# Swap by swap: a minibinder for 4-carboxymuconolactone decarboxylase

The target was 4-carboxymuconolactone decarboxylase, or possibly one domain of it.

Target sequence: MPPPKRDRWRETVDRDRRASSTLLRVTQGNSTDDRPTTRAERYEHGRAVFGAVNEAAPGAIAEALADVSPELEHQISAWAYGEMYARPHLEPRDRQLVTLGMLAALGGCEAQLDIHVGTALDVGLTPREIVEALLQSAVYCGFPRALNATAVAKEVFGRRGLLPVE

Starting binder: SRIEELFERAGGAAAVRMLAARFLARARNGEMDEAQKREFVRLLREFLEERGPDADPRIVRQLREAIEEVERR

Here is the predicted structure of the unmutated complex.
């Protein structure tokens, strides 16, 4: 196989000096994504994105779902992380703010809130910013859901030694 | 170092961006020593040199901004 300086496997592969020039010119959109195109490639990409965010969670979820719904784990990895969370237009911290508000508003998502409060901290949100996002959600989802979400955040902060919130 | 292992496993622009956000957050919190900051910057520069031309320009910009901020700290 020639050196990887040529990466002509993707339709959105760069216009660079190493791809087959004829095929590249025919298929090259400008600045298009180099996103994987097969189901397996999308899964591998999604697992890499998910693992970059949380090293332990991909394996734990795959193990938990393997005997009941491996397809759900596939979709979490390939689509939620590999296609949606990986999109470049919002930074990772801003994505977490949106996610926290939605999970708070849905209610009954305490396990997911626990994971995402932790992720929010890991990508640079402060406890104060997280509390403010959950507080704002009460405008739309009411006190019970905001209280439940805030309780989950408090538990995560406690485990990390981040109480009291400044 | 663990940073290098994580970047090798990440492989692509989207995953590298997630790692960069995490390590930038650690740098902002004073949780990285000088050697870790240098390794982080080195790894991002290597990624940008090798894969930057093919990556989404917004991600490339975000990684460059992360490098600049860590170098200032």
């Amino acid at each position: 196989m020639p050196p990887p300086k040529r990466d002509r496997w993707r339709e959105t592969v760069d216009r660079d000096r190493r791809a087959s020039s004829t095929l590249l010119r025919v298929t090259q959109g400008n600045s298009t994504d180099d996103r994987p195109t097969t189901r397996a490639e999308r899964y591998e990409h999604g697992r890499a994105v998910f693992g970059a965010v949380n090293e332990a969670a991909p394996g734990a979820i795959a193990e938990a779902l393997a005997d009941v719904s491996p397809e759900l784990e596939h979709q979490i990895s390939a689509w939620a992380y590999g296609e949606m969370y990986a999109r470049p237009h919002l930074e990772p911290r801003d994505r977490q703010l949106v996610t926290l508000g939605m999970l708070a508003a849905l209610g009954g998502c305490e396990a997911q809130l626990d994971i995402h409060v932790g992720t929010a901290l890991d990508v640079g949100l402060t406890p104060r910013e997280i509390v403010e996002a959950l507080l704002q959600s009460a405008v739309y989802c009411g006190f019970p859901r905001a209280l439940n979400a805030t309780a989950v955040a408090k538990e995560v902060f406690g485990r990390r030694g981040l109480l009291p919130v400044e | 170092s663990r940073i290098e292992e994580l970047f090798e496993r990440a492989g692509g622009a989207a995953a590298v961006r997630m790692l960069a956000a995490r390590f930038l957050a650690r740098a902002r919190n004073g949780e990285m020593d000088e050697a870790q900051k240098r390794e982080f910057v080195r790894l991002l520069r290597e990624f940008l040199e090798e894969r930057g031309p093919d990556a989404d320009p917004r991600i490339v910009r975000q990684l460059r901004e992360a490098i600049e901020e860590v170098e200032r700290r």

All structures and binding effects here were computed rather than measured, so they may be mistaken.

## A15L+D54Y

Binder A15, on helix 2, lay against target A48 and V49, while D54, on helix 3, sat near the target's like-charged D34. Consider A15L+D54Y, which greatly worsened predicted binding. No reliable pose emerged. Leucine may have been too bulky for alanine's spot, though the tyrosine could also have contributed.

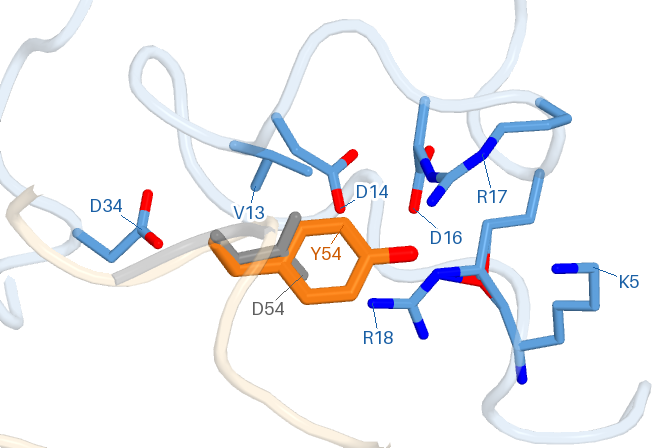
D54Y overlaid on the parent's pose near target D16, R17 and D34, with the old side chain gray, the new orange and target residues blue. Each close-up shows one of several predicted models, with close polar atoms joined by dashes; some don't hold up in repeat predictions, and the text doesn't count them.

## P53A+D56M

Binder P53, on helix 3, had no lasting target contact, and loop residue D56 rested on target P88. The pair was worth a look because it impaired modelled binding. M56 still touched P88, but the pose moved and binder R17 lost its hydrogen bond to that residue's backbone. Either swap might have disturbed the turn leading into helix 4.

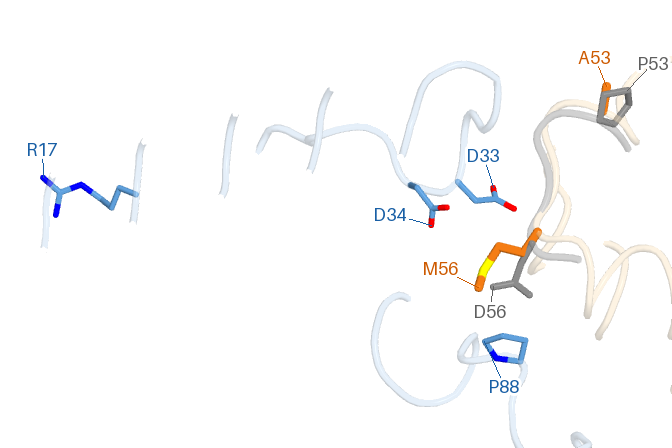
P53A+D56M with target D33, D34 and P88.

## M18F+Q62R

Binder M18, on helix 2, nestled among target V49, A52, V53, Y85 and P92. Q62, on helix 4, touched target E91 and hydrogen-bonded to the P88 backbone. With M18F+Q62R, predicted affinity improved, and this mutant became the parent.

In a shifted pose, F18 met the same residues and R62 formed a salt bridge with E91, while binder E65 no longer sat near that acid. A rigid ring plausibly filled the hydrophobic patch better, and the charges were better matched, but the two contributions could not be separated.

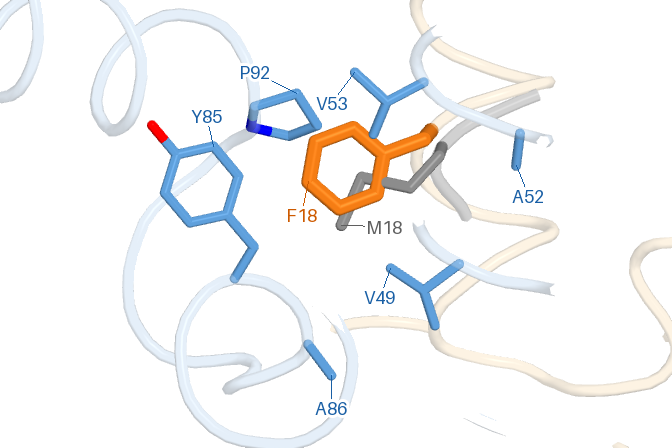
M18F among target V49, A52, V53, Y85 and P92.

## R17H+R62K

Binder R17, on helix 2, hydrogen-bonded to the backbone of target R87, P88 and L90 and leaned on P88 and P92. R62 paired with target E91. In the predictions, R17H+R62K appeared neutral, so the parent stayed. Lysine preserved the salt bridge, while histidine kept only the P92 contact, suggesting that arginine's backbone bonds were dispensable here.

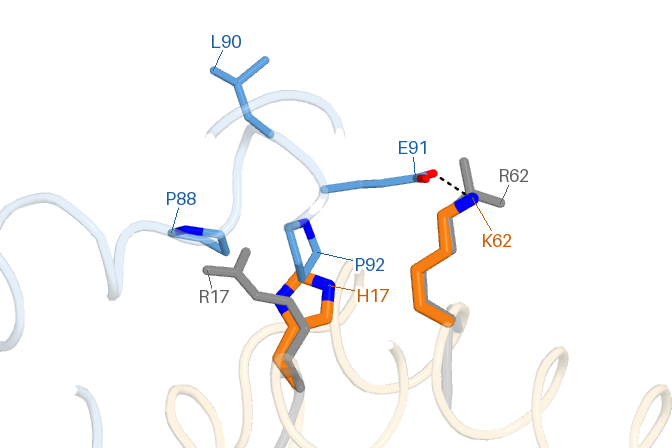
R17H+R62K with target P88, L90, E91 and P92, the parent overlaid on the new pose.

## R9P+A15G+R22N

Binder R9, on helix 1, grazed target A48, and A15 touched V49. R22, on helix 2, bonded to the target's A52 backbone, formed a salt bridge with E55 and lay against D122. Together, these swaps sharply worsened predicted binding and left no credible pose. Proline and glycine both tend to destabilize helices, and asparagine lacks arginine's reach and charge, so all three were suspects.

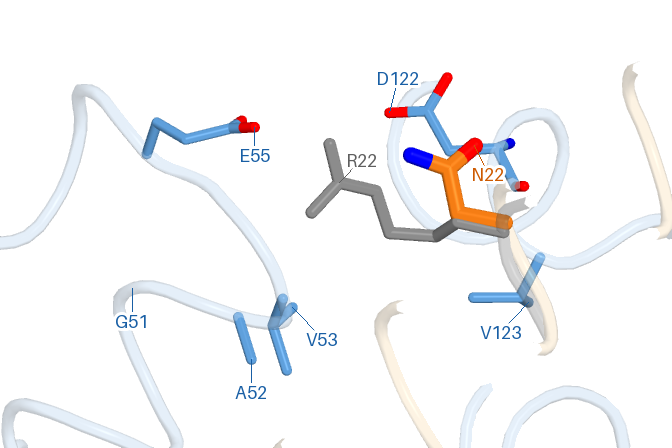
R22N overlaid on the parent's pose beside target A52, E55 and D122.

## D56G+R58D

Binder D56 touched target P88, and R58, on helix 4, lay against H89 and hydrogen-bonded to it. This mutant impaired computed binding. G56 made no lasting contact, and D58 brought negative charge close to target E91, probably causing repulsion. Binder R17 and I59 also lost a hydrogen bond and a packing contact with P88, respectively.

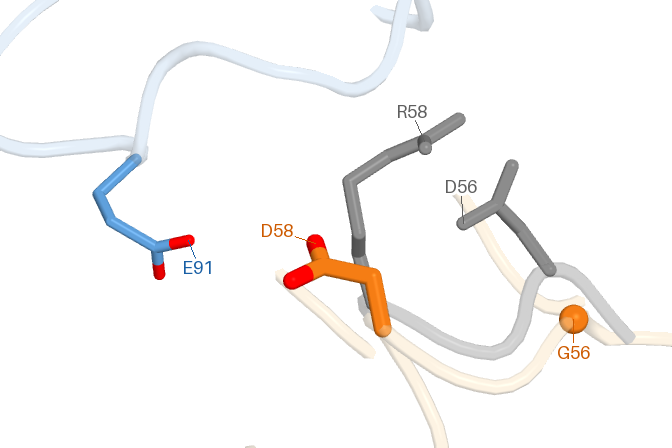
D56G+R58D with target E91, the parent overlaid on the new pose.

## D56F+R58S

These swaps again replaced the binder's D56, on target P88, and R58, on H89. Predicted affinity fell. F56 reached target S31 as well as P88, but S58 only brushed P88, and binder R17 ended up near the target's positive R95. The added ring apparently did not make up for letting go of H89.

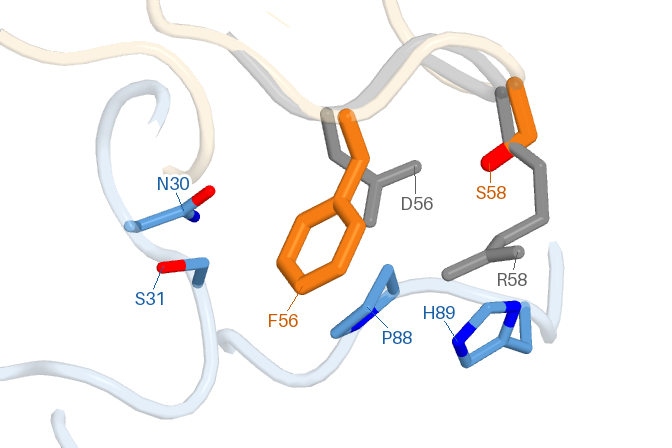
D56F+R58S with target S31, P88 and H89, the parent overlaid on the new pose.

## D56T+R62K

Binder D56 sat on target P88, and R62 was salt-bridged to E91. In the model, D56T+R62K appeared to compromise binding. T56 kept P88, but K62 touched E91 without a salt bridge. Binder R58 took over that pairing and gave up its hydrogen bond to target H89. Since lysine had been tolerated alongside R17H, suspicion leaned toward losing D56, which may have supported the binder's loop.

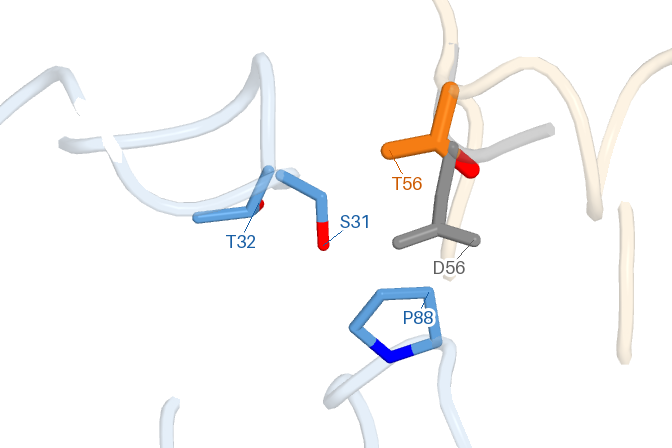
D56T beside target S31, T32 and P88.

## F18N+M32L+D33S

Binder F18 covered the hydrophobic patch around target V49, V53 and Y85, while loop residues M32 and D33 had no regular target partners. Consider this trio, which severely worsened predicted binding. No dependable pose was found. F18N seemed the likeliest cause, since a small polar amide is a poor substitute for a ring on a greasy surface.

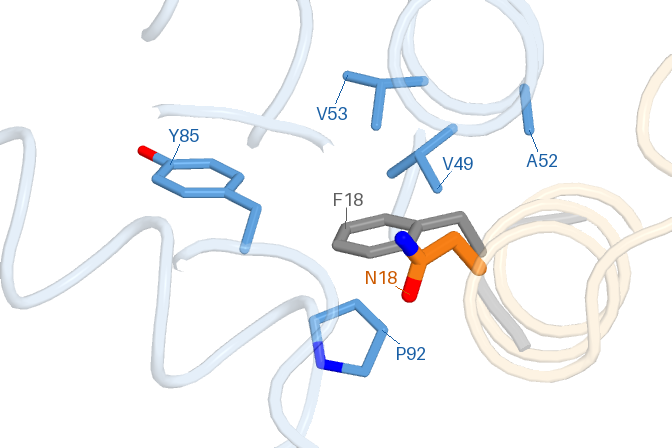
F18N overlaid on the parent's pose among target V49, A52, V53, Y85 and P92.

## A14M+R58A

Binder A14, on helix 2, rested against target A86, and R58 held H89. The combination was worth a look because it badly impaired modelled binding. M14 reached target A86, R87 and P92, and F18 picked up V123, but the pose shifted, A58 had no steady contact and binder R17 lost its backbone bonds. Methionine may have wedged helix 2 out of place just as helix 4 lost its grip.

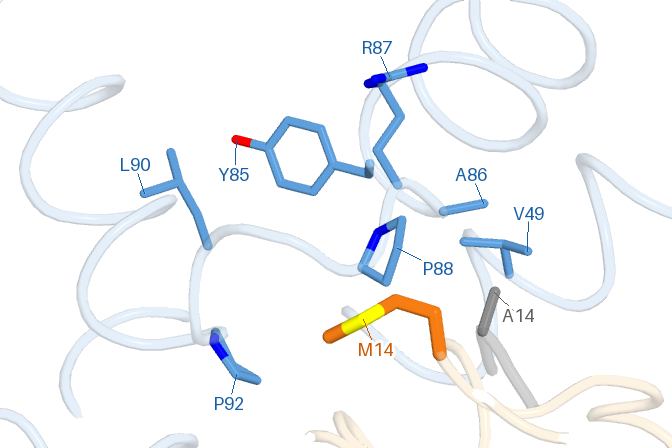
A14M beside target A86, R87 and P92.

## R2V+R62I

Binder R2, on helix 1, formed a salt bridge with target E55, as R62 did with E91. With R2V+R62I, predicted affinity dropped steeply, and no trustworthy pose remained. Neither branched hydrophobic side chain can pair with a carboxylate, so the binder probably lost two electrostatic anchors at once.

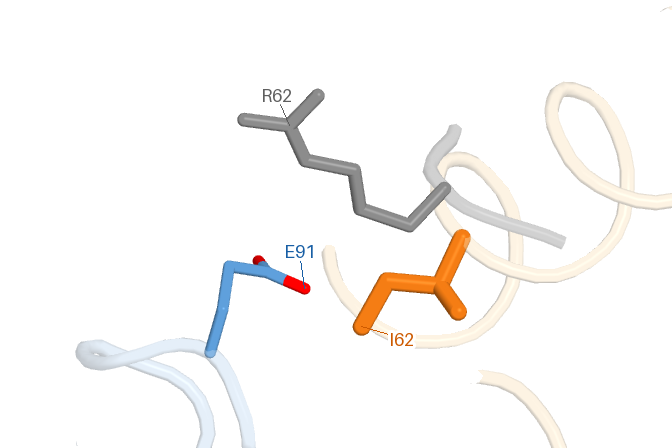
R62I overlaid on the parent's pose beside target E91.

## A15S+A21Q+R22Y

All three sites were on binder helix 2: A15 touched target V49, A21 touched P92, and R22 engaged A52, E55 and D122. By prediction, the mutant appeared to compromise binding heavily, with no clear pose. Polar groups may have suited the alanines' hydrophobic neighbors poorly, and tyrosine could not supply arginine's salt bridge.

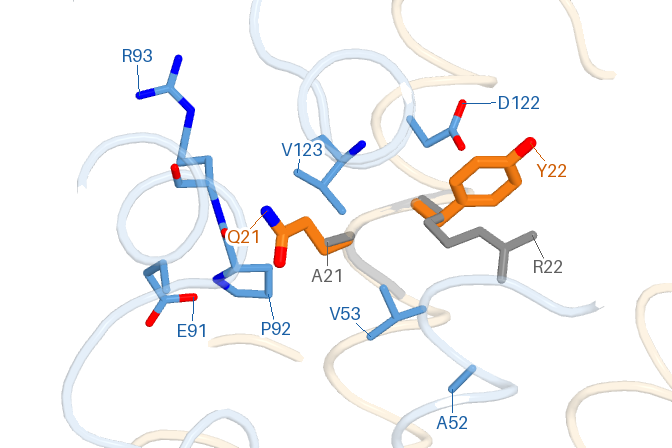
A21Q+R22Y overlaid on the parent's pose near target A52, P92 and D122.

## R17Q+D33S+R58W

Binder R17 bonded to the backbone of target R87, P88 and L90, D33 had no stable contact, and R58 held H89. These swaps improved predicted binding and gave the next parent.

The pose shifted, with Q17 hydrogen-bonding to the target's A86 backbone and W58 spreading across P88, H89, L90 and E91. S33 stayed out of contact. Tryptophan's broad face plausibly covered this loop in a way that aspartate, serine and alanine could not, although no mutant tested it alone.

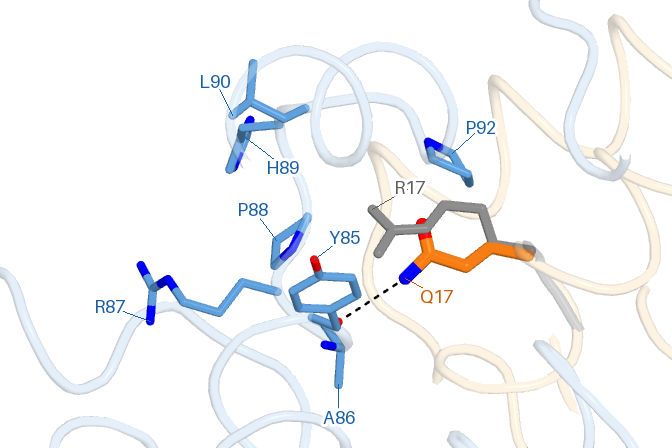
R17Q beside target A86, R87, P88 and L90.

## N29R+F40L

Neither binder N29, on helix 2, nor F40, on helix 3, had a persistent target contact. This pair strengthened modelled binding and was carried forward. R29 donated a hydrogen bond to the backbone of target L121, its length probably extending the interface. L40 still had no steady contact, so any contribution was likely indirect, perhaps through the binder's own packing.

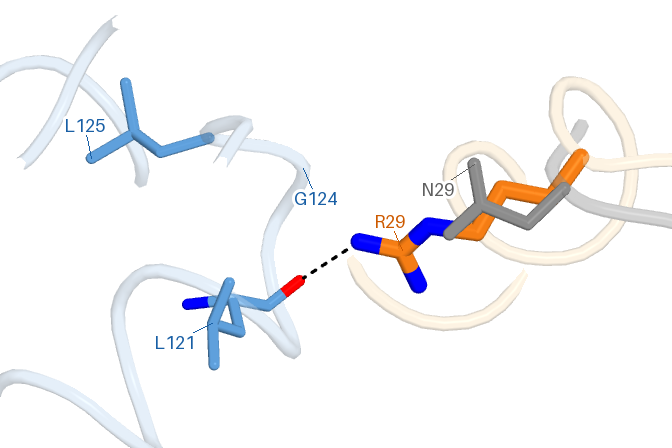
N29R with target L121, G124 and L125.

## A15L+R22Y+D54E

Binder A15 lay on target V49, R22 engaged A52, E55 and D122, and D54 skimmed T32 and D33. Predicted affinity worsened dramatically with these swaps, and no convincing pose formed. Crowding at 15 and a lost salt bridge at 22 were both plausible. Every mutant altering either site had fared very poorly, though always with other swaps present.

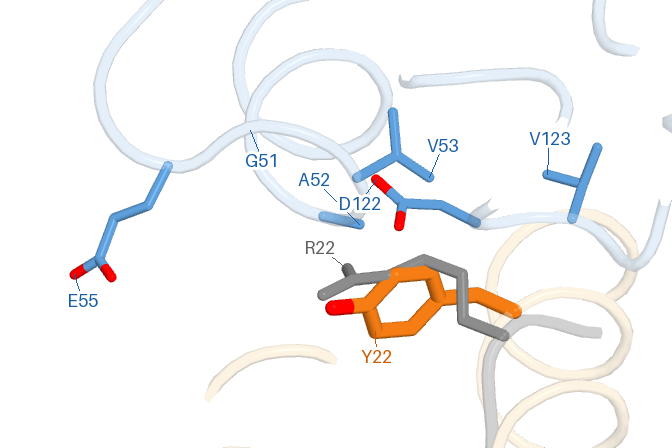
R22Y near target A52, V53, E55 and D122.

## F18M+R62Q

Binder F18 sat in the target's hydrophobic patch and R62 paired with E91, and these swaps restored both starting residues. In the predictions, the reversal appeared to compromise binding. M18 touched the same residues, but Q62 barely reached E91. The pose moved, costing binder Q17 its bond to target A86 and A21 its contact with V123, though Q17 gained P92. This supported keeping F18 and R62 as a pair.

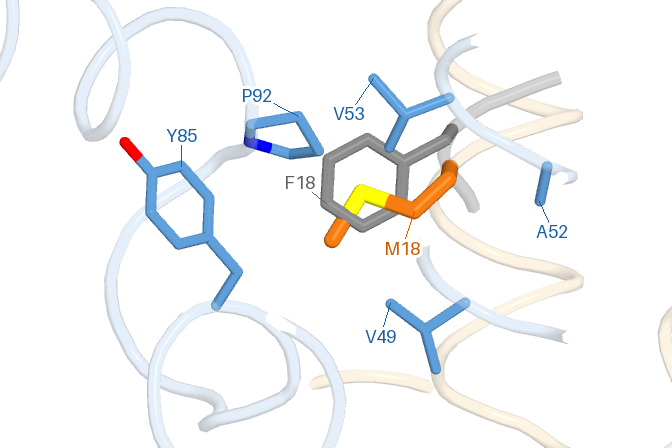
F18M among target V49, A52, V53, Y85 and P92.

## What the target wanted

The best design combined M18F+Q62R, R17Q+D33S+R58W and N29R+F40L. Its predicted binding was far better than the starting binder's, with a confidently modelled interface.

Final binder: SRIEELFERAGGAAAVQFLAARFLARARRGEMSEAQKRELVRLLREFLEERGPDADPWIVRRLREAIEEVERR

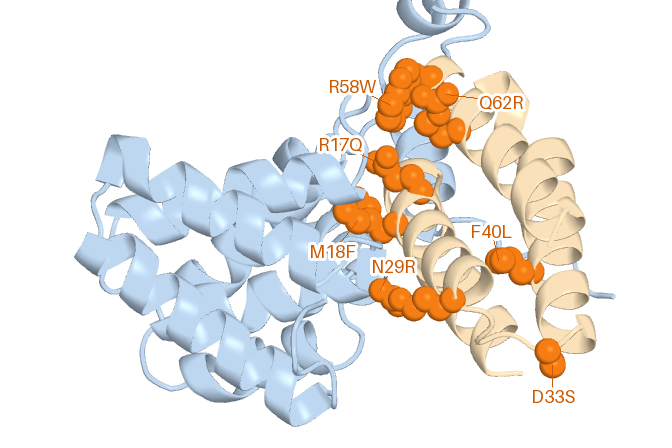
The final complex, with the target pale blue, the binder pale orange and side chains differing from the start as orange spheres.

The predictions favored a large hydrophobic side chain at binder position 18, against target V49, A52, V53, Y85 and P92, flanked by small alanines at 14, 15 and 21. Along the target's P88 to E91 loop, they favored tryptophan at 58, with D56 and I59 retained against P88.

Around that core, the preferred design used positive charges at binder positions 2 and 22 for target E55, and at 62 for E91. Q17 and R29 supplied hydrogen bonds to the target backbone at A86 and L121, although position 17 appeared fairly tolerant.

The predictions argued against bulk at 14 or 15, a small polar residue at 18, a small or acidic one at 58, replacing D56, and removing the salt bridges. Because every mutant carried several swaps, these single-position preferences remained inferences.